Substitutions in a minibinder against a head-tail adaptor protein

The target was the head-tail adaptor protein from Hyphomicrobiales.

Target sequence: MTSILEGELAQTIADALTDADIPYDVTITRTVPGEPDPETPWIPGEPVVTNYACQGFTETFEADYISGGLVQANDLKVVILAPTLEITPSLTDTVTVRGQTYTIIRVMPDPALATIALQVRS

Starting binder sequence: SSLRERVMAAIAKFVSLIMMLRRMIDNLEKLDKDYKQNKSDIETVIELLKSLIRIAESKLRSFPELPAETEEFIAENRRKIQ

Computed backbone of the complex, before any changes:
Amino acid sequence: MTSILEGELAQTIADALTDADIPYDVTITRTVPGEPDPETPWIPGEPVVTNYACQGFTETFEADYISGGLVQANDLKVVILAPTLEITPSLTDTVTVRGQTYTIIRVMPDPALATIALQVRS
Amino acid sequence: SSLRERVMAAIAKFVSLIMMLRRMIDNLEKLDKDYKQNKSDIETVIELLKSLIRIAESKLRSFPELPAETEEFIAENRRKIQ
């Protein structure tokens, strides 16, 4: 990442897309083990679920990628406006968009950190 | 406001977005000439911006009637992207 690509470009892209009403609500859900009971530290605590709201939109993958076996035909690309999400998604997170929840197969940030593209599967 | 006024306002928003994204591409292409070390990253961001333009054009095509100048604008941008 160079200084030329840092900072203002990402926010400018997010603002421009938002001004055009292109993005909509996306939720990244993270589940982590809770604090173990001190008396039984080998037993994980109750899971803690945190929802992180952000803005994005969905796309389908290109046919060349599907026929090449890189993605499955019903995989979805969720493009997140990186400045609107306070965390970096991981493969163990899930994504909810337009009422559907998906697992994350791949996380693909761009070099300017303007978007984070997610390959997701239901 | 009337449905026609809302549709024309939405069209104007998408045209403005495309113009802004094209300006970002032009700026990055100018930087690419100056910064060979970052060529791959700059090219990747340019391709991202092109994909965003295509999404905005798809939104424009969802309107049943576009002004002739808007149709020409879309055609012109397609030639420049290729």
């Amino acid at each position: 990442m160079t200084s030329i690509l840092e900072g203002e470009l990402a926010q400018t892209i997010a603002d421009a897309l938002t001004d055009a009403d292109i993005p909509y609500d996306v939720t990244i859900t993270r589940t982590v083990p809770g604090e173990p009971d001190p008396e039984t530290p080998w037993i994980p605590g109750e899971p803690v679920v945190t929802n992180y709201a952000c803005q994005g939109f969905t796309e389908t993958f290109e046919a060349d990628y599907i026929s090449g076996g890189l993605v499955q035909a019903n995989d979805l690309k969720v493009v997140i406006l990186a400045p609107t999400l306070e965390i970096t998604p991981s493969l163990t997170d899930t994504v909810t968009v337009r009422g559907q929840t998906y697992t994350i197969i791949r996380v693909m940030p761009d070099p300017a950190l303007a978007t984070i593209a997610l390959q997701v599967r239901s | 406001s009337s449905l026609r006024e809302r549709v024309m306002a939405a069209i104007a928003k998408f045209v403005s977005l495309i113009m802004m994204l094209r300006r970002m591409i032009d700026n990055l292409e100018k930087l690419d000439k100056d910064y060979k070390q970052n060529k791959s990253d700059i090219e990747t961001v340019i391709e991202l911006l092109k994909s965003l333009i295509r999404i905005a054009e798809s939104k424009l095509r969802s309107f049943p009637e576009l002004p002739a100048e808007t149709e020409e604008f879309i055609a012109e941008n397609r030639r420049k992207i290729q």

All structures here were modelled, and every effect on binding is a prediction drawn from the modelled interface rather than a measurement.

Trial 1 made L48M+L52I in the binder's second helix, and the pair was predicted to diminish binding. Binder L48 had rested against target D110 and T115, and binder L52 against target L17 and F57. The variant could not be placed on the target with confidence. Both new side chains are hydrophobic, so shape may have mattered: methionine is longer and more flexible than leucine, and isoleucine branches closer to the backbone. Neither could be blamed alone, and the starting design remained the running best.

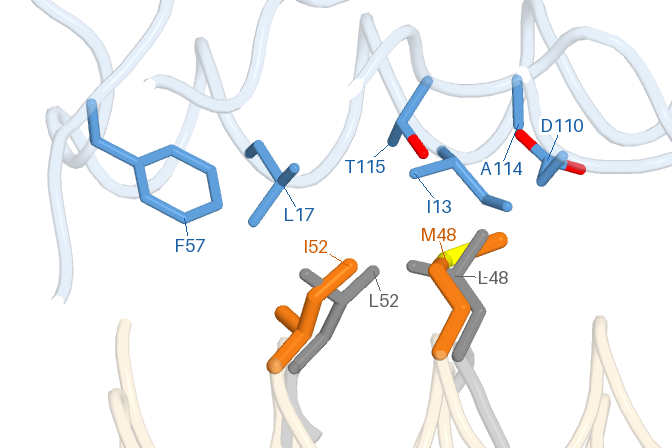
L48M+L52I near target L17, F57, D110 and T115, with old side chains in gray, new ones in orange and target residues in blue. The close-ups each come from a single predicted structure, whose polar contacts are dashed; the description keeps to bonds found in a majority of the models.

In trial 2, N38L had a positive predicted effect. In the second helix, binder N38 had only grazed target T2, and the leucine made similarly faint contact with target M1 and L5. The binder as a whole shifted, however. Its K13 lost a salt bridge to target D21, and its F14 left target A20 and I22. In exchange, binder L3 met target A20, and binder R6 settled against target D19 and hydrogen-bonded to its backbone. The benefit may have come more from this new seating than from the leucine's own contacts. N38L was carried forward.

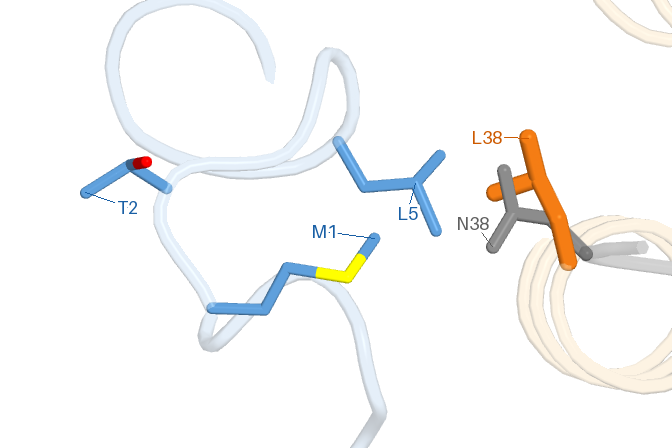
N38L beside target M1, T2 and L5.

Trial 3, D26A+T70V, was predicted to diminish binding sharply. Neither binder D26 in the first helix nor T70 in the third had steady contact with the target, yet the variant had no reliable bound pose. Lost contacts at these positions did not explain the result, and the pair was dropped.

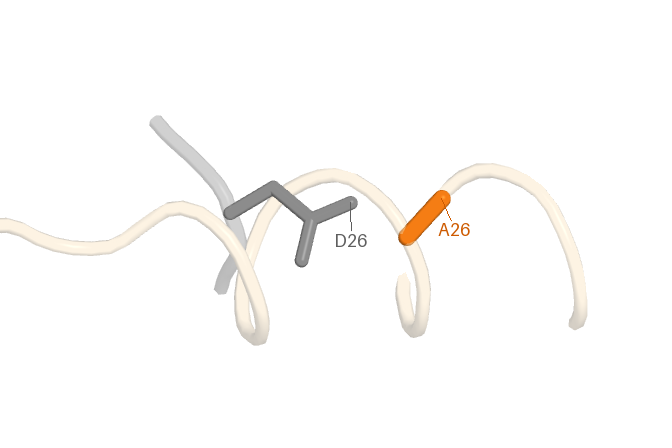
D26A, with the variant laid onto the earlier design's pose and no target residue close enough to draw.

For L52Q+A56I in trial 4, the predicted effect was negative. Binder L52 had sat against target L17 and F57, whereas the glutamine only brushed these residues, I13 and T115. Nearby, binder A56 had scarcely reached target I22, and the larger isoleucine pressed against both L17 and I22. Binder K59 gained contact with target I22 but lost its hydrogen bond to the A20 backbone, while binder L3 and L48 lost target A20 and T115, respectively. A polar amide on a hydrophobic patch may have cost more than the isoleucine added, though the two were not separated. The running best stood.

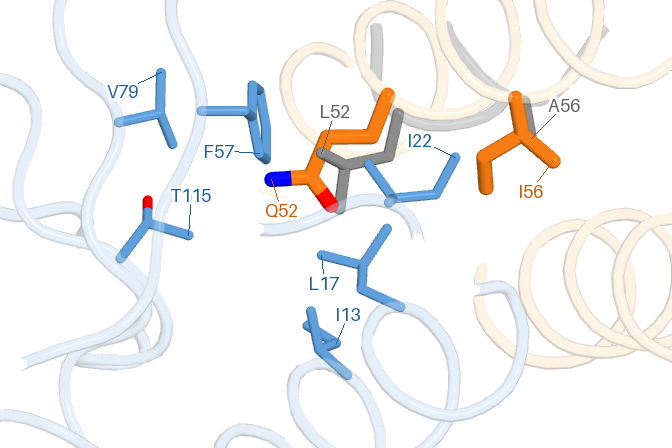
L52Q+A56I among target I13, L17, I22, F57 and T115.

Trial 5 introduced K39L+S58T, which was predicted to boost binding strongly. Both positions lie in the binder's second helix, and neither touched the target steadily before or after. An effect on the binder's own fold was possible, but the contacts offered no explanation. Both substitutions joined N38L in the running best.

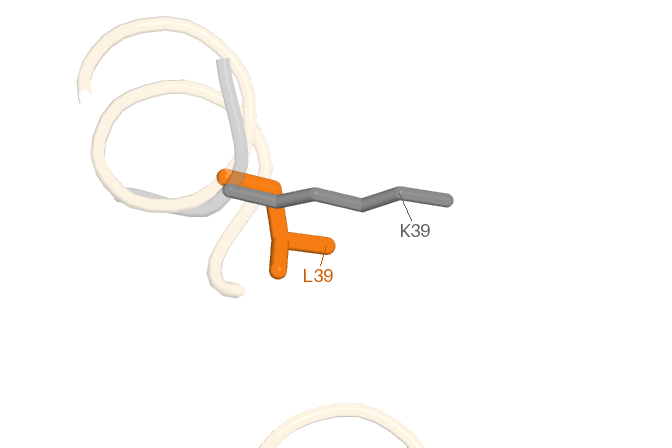
K39L, with no target residue near enough to be shown.

D32S+T58S, in trial 6, had a strongly negative predicted effect. It changed a residue in the loop between the first two helices and restored the original serine at binder position 58. Neither site had steady target contact in either form, although binder L3 lost its contact with target A20. Because D32S came along, the result did not establish that T58 was behind the earlier gain. The variant was set aside.

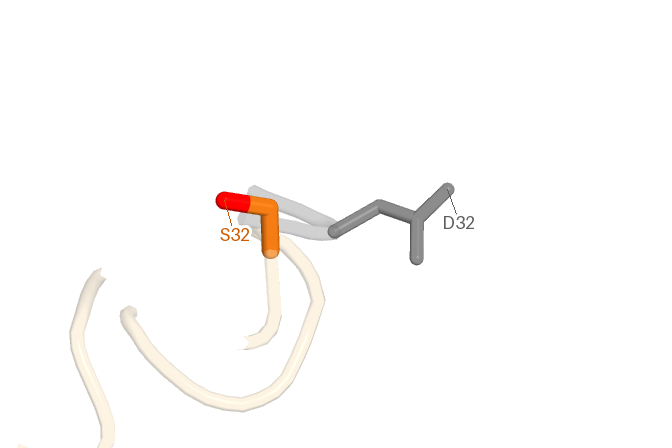
D32S, with no target residue within drawing distance.

Trial 7 tested K59R, and predicted binding fell steeply. Binder K59, in the second helix, had formed a salt bridge with target D21 and hydrogen bonds to the backbone of A20 and D21. Arginine kept the positive charge but only grazed D21, and binder L3 again came away from target A20. In this design, the broader tip of arginine apparently did not reproduce lysine's arrangement against the target loop. Lysine stayed.

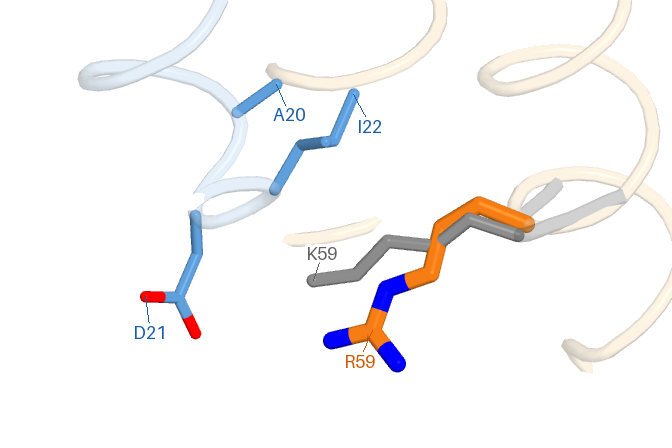
K59R next to target A20, D21 and I22.

In trial 8, L49S was predicted to diminish binding greatly. Binder L49 had lain against I13 on the target's helix, and the small, polar serine made no lasting contact. Binder L3 also lost target A20, and binder R6 lost its packing and backbone hydrogen bond with target D19, while binder K59 gained packing against D21. This single substitution suggested that hydrophobic bulk at position 49 helped seat the wider interface. It was not kept.

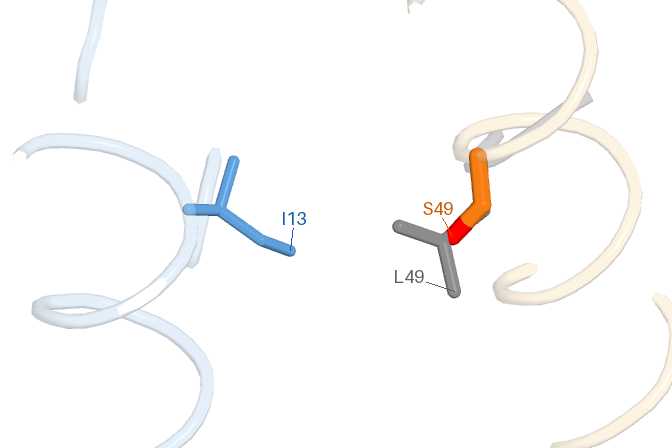
L49S opposite target I13.

The predicted effect of K13M+K59E in trial 9 was strongly negative. Binder K13, in the first helix, had leaned on target T12, and binder K59 had held its salt bridge and hydrogen bonds at target A20 and D21. No dependable pose emerged for the variant. Glutamate cannot donate those hydrogen bonds and would be expected to repel D21, making it a plausible cause, but K13M may also have contributed. Both lysines were retained.

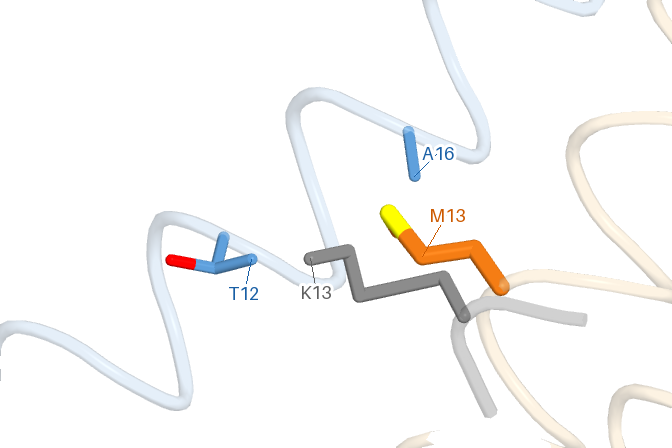
K13M near target T12 and A16.

Trial 10 made L21I, with a large predicted loss of binding. In the first helix, binder L21 had lightly touched target L5, and the isoleucine lightly touched target L9 instead. Binder I42 also lost its contact with target L5. Moving the side chain's branch point may have disturbed the fit around L5, though such small contact changes accounted poorly for so large an effect. The running best was unchanged.

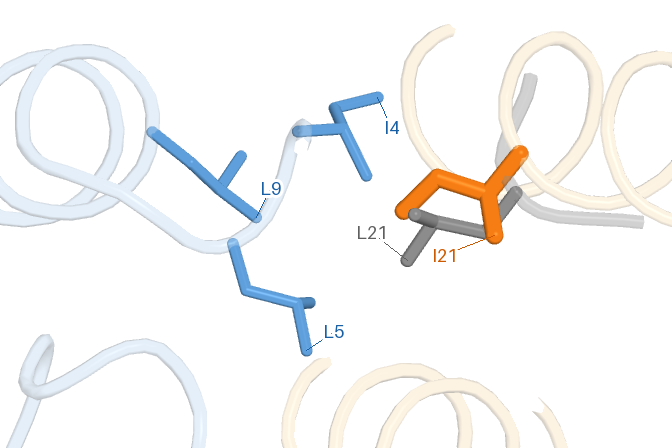
L21I beside target I4, L5 and L9.

L48F+L52E, in trial 11, was predicted to diminish binding severely. The two binder leucines had covered target D110 and T115, and target L17 and F57, and the variant could not be positioned reliably. Phenylalanine may have been too bulky at 48, and a charge at 52 would be costly to bury against hydrophobic side chains. Their shares could not be told apart, and neither was adopted.

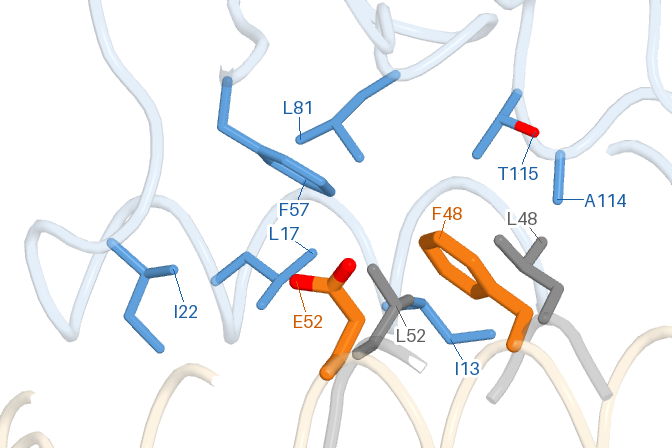
L48F+L52E among target I13, L17, F57, A114 and T115.

In trial 12, A10K had a large negative predicted effect. Binder A10, in the first helix, had met target A16, and with lysine the model found no convincing bound arrangement. Two facing alanines let helices approach closely, which probably left little room for a long, charged side chain. Alanine was kept.

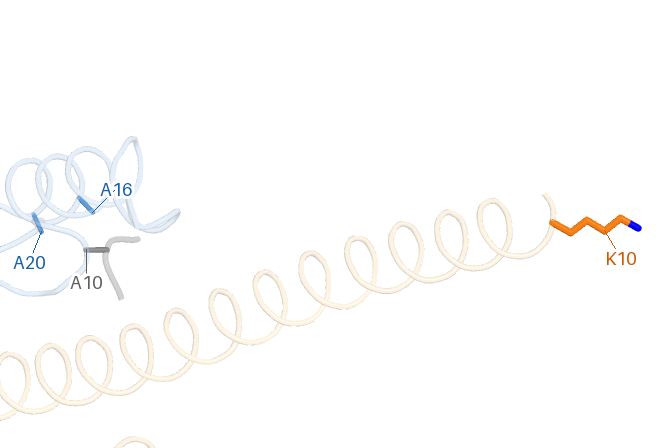
A10K near target A16 and A20, with the variant laid onto the earlier design's pose.

Trial 13, L31S, was predicted to boost binding. Binder L31, in the loop after the first helix, had touched target I4 in the starting design but had no steady contact in the running best. The serine had none either. A small polar residue may have suited the loop better than an unengaged leucine, although the contacts could not confirm this. L31S was carried forward.

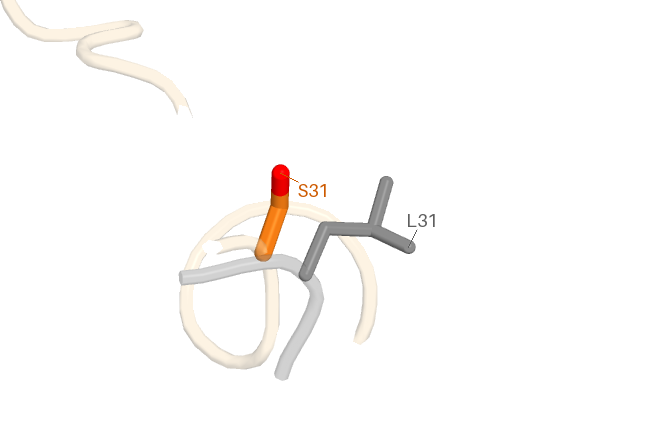
L31S, with no target residue close enough to appear.

R6E in trial 14 left predicted binding about the same. Binder R6 had packed against target D19, with a salt bridge and a hydrogen bond to its backbone. Glutamate kept the packing but gave up both polar interactions and put like charges close together, while binder L3 gained contact with target D21. The salt bridge seemed dispensable, perhaps because it lay near the end of the first helix, where water could screen the charges, or because the new contact compensated. R6 stayed.

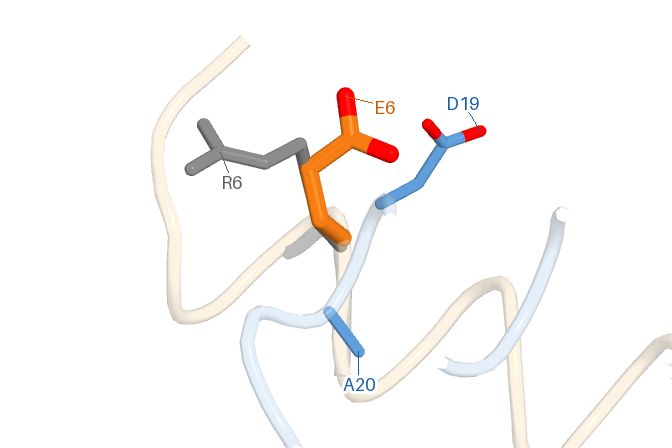
R6E next to target D19 and A20.

Trial 15 tried L38I, and the predicted effect was neutral. Binder L38 had been skimming target S3 and I4, while the isoleucine made fuller contact with target L5. This flexible-looking end of the target appeared to accept either hydrophobic shape, and the running best kept leucine.

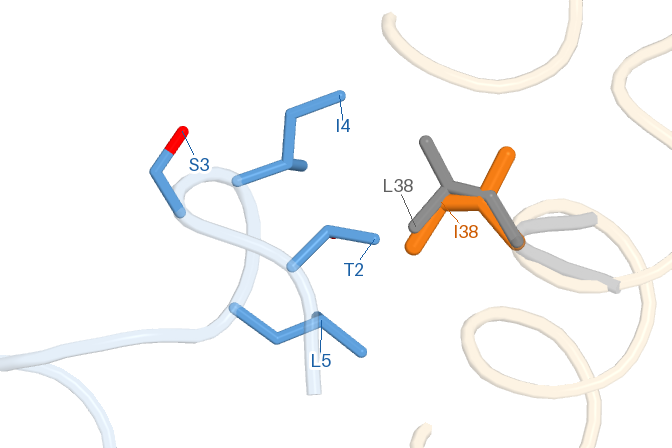
L38I alongside target T2, S3, I4 and L5.

In trial 16, L17Y made little difference to predicted binding. Binder L17, in the first helix, had rested on target L9. Tyrosine preserved that contact and reached target T12, and binder L3 picked up target D21. There appeared to be room for a ring, but the added contacts brought no clear benefit, so it was not adopted.

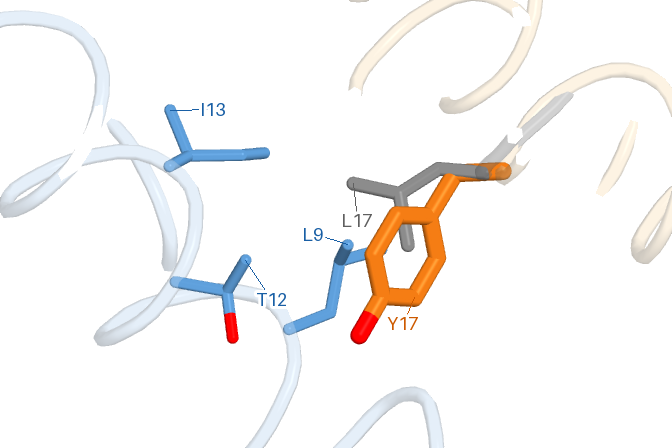
L17Y against target L9, T12 and I13.

Trial 17 repeated K59R, now with L31S present, and predicted binding was essentially unchanged. Arginine lost lysine's salt bridge to target D21 and its hydrogen bond to the A20 backbone, but kept a hydrogen bond to the D21 backbone and lay against target I22. That fuller engagement may explain the contrast with trial 7, although it was unclear how a distant loop substitution would bring it about. The earlier penalty was therefore no general rule against arginine. Lysine remained.

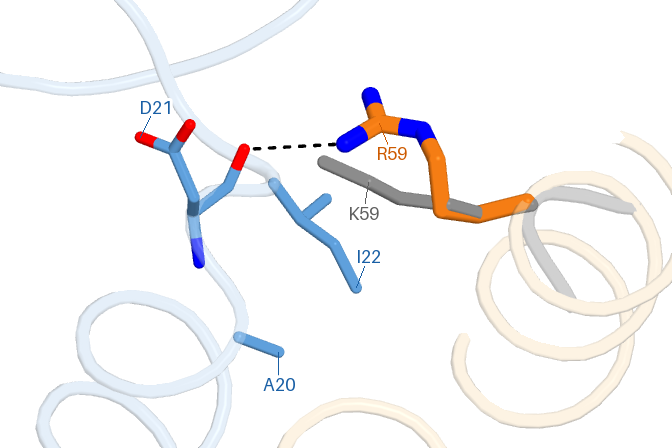
K59R beside target A20, D21 and I22.

T44E, in trial 18, had no appreciable predicted effect. Binder T44, in the second helix, and the glutamate replacing it both contacted P111 in a target loop. The carbon stem of glutamate could presumably meet the proline while its charge stayed in water. The running best kept threonine.

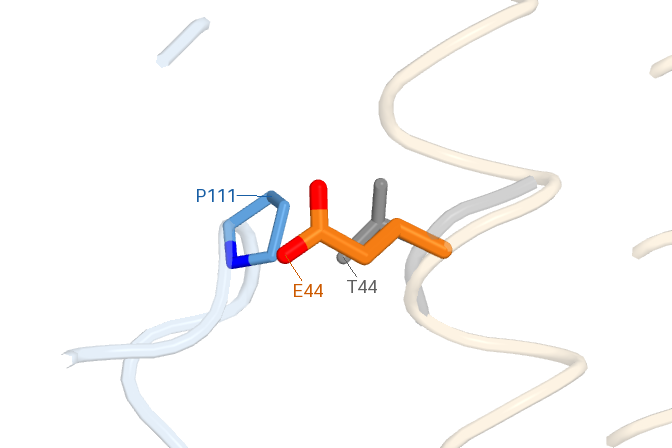
T44E next to target P111.

Trial 19 made L48Y, which was predicted to diminish binding substantially. Binder L48 had contacted target D110 and T115, but tyrosine kept only T115, and binder V45 lost target P111. The ring may have been too large to let the second helix sit against this loop. Unlike trials 1 and 11, this trial isolated position 48, and it supported keeping leucine.

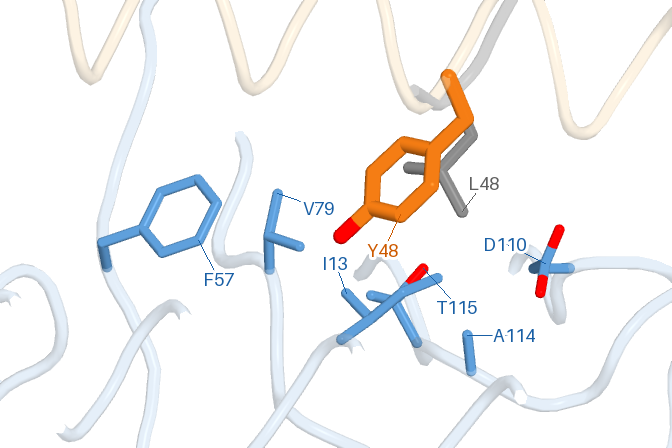
L48Y among target I13, F57, D110, A114 and T115.

The best design overall came from trial 13. It carried L31S+N38L+K39L+S58T, had a confidently modelled interface, and was predicted to bind far better than the starting design.

Final binder sequence: SSLRERVMAAIAKFVSLIMMLRRMIDNLEKSDKDYKQLLSDIETVIELLKSLIRIAETKLRSFPELPAETEEFIAENRRKIQ

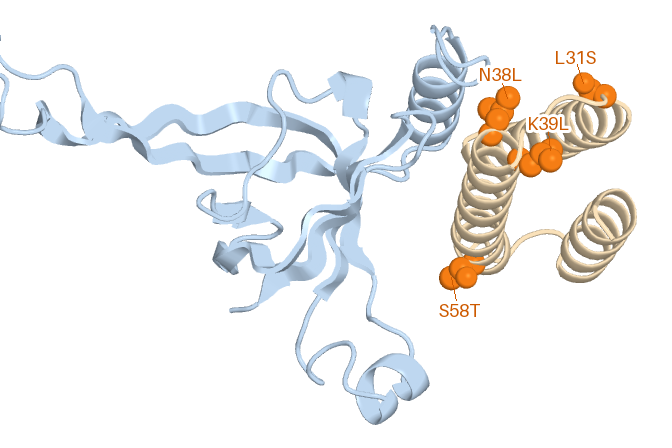
The whole final complex, with the target in pale blue, the binder in pale orange and the side chains that differ from the start as orange spheres.

Against this target, the predictions favored a largely hydrophobic face built from two helices. On the second helix, that meant leucine at binder 49 against target I13, at 48 against D110 and T115, and at 52 against L17 and F57, although 52 was only changed in pairs. Binder I42, V45 and I55 extended this face to target L5, P111 and F57. On the first helix, the predictions favored a small residue at 10 opposite target A16 and leucine at 21 near target L5, with binder F14 covering target I13, A16 and L17. Lysine at 59 was the most dependable partner for target D21 and the neighboring backbone.

Binder positions 6, 17, 38 and 44 tolerated some variation, and the retained substitutions, which made little or no direct contact, showed that positions outside the main interface also deserved attention. The predictions argued against a long charged residue at 10, isoleucine at 21, an aromatic ring at 48 and a small polar residue at 49. Less certainly, since the evidence came from paired substitutions, they also disfavored polar or charged residues at 52 and a negative charge at 59.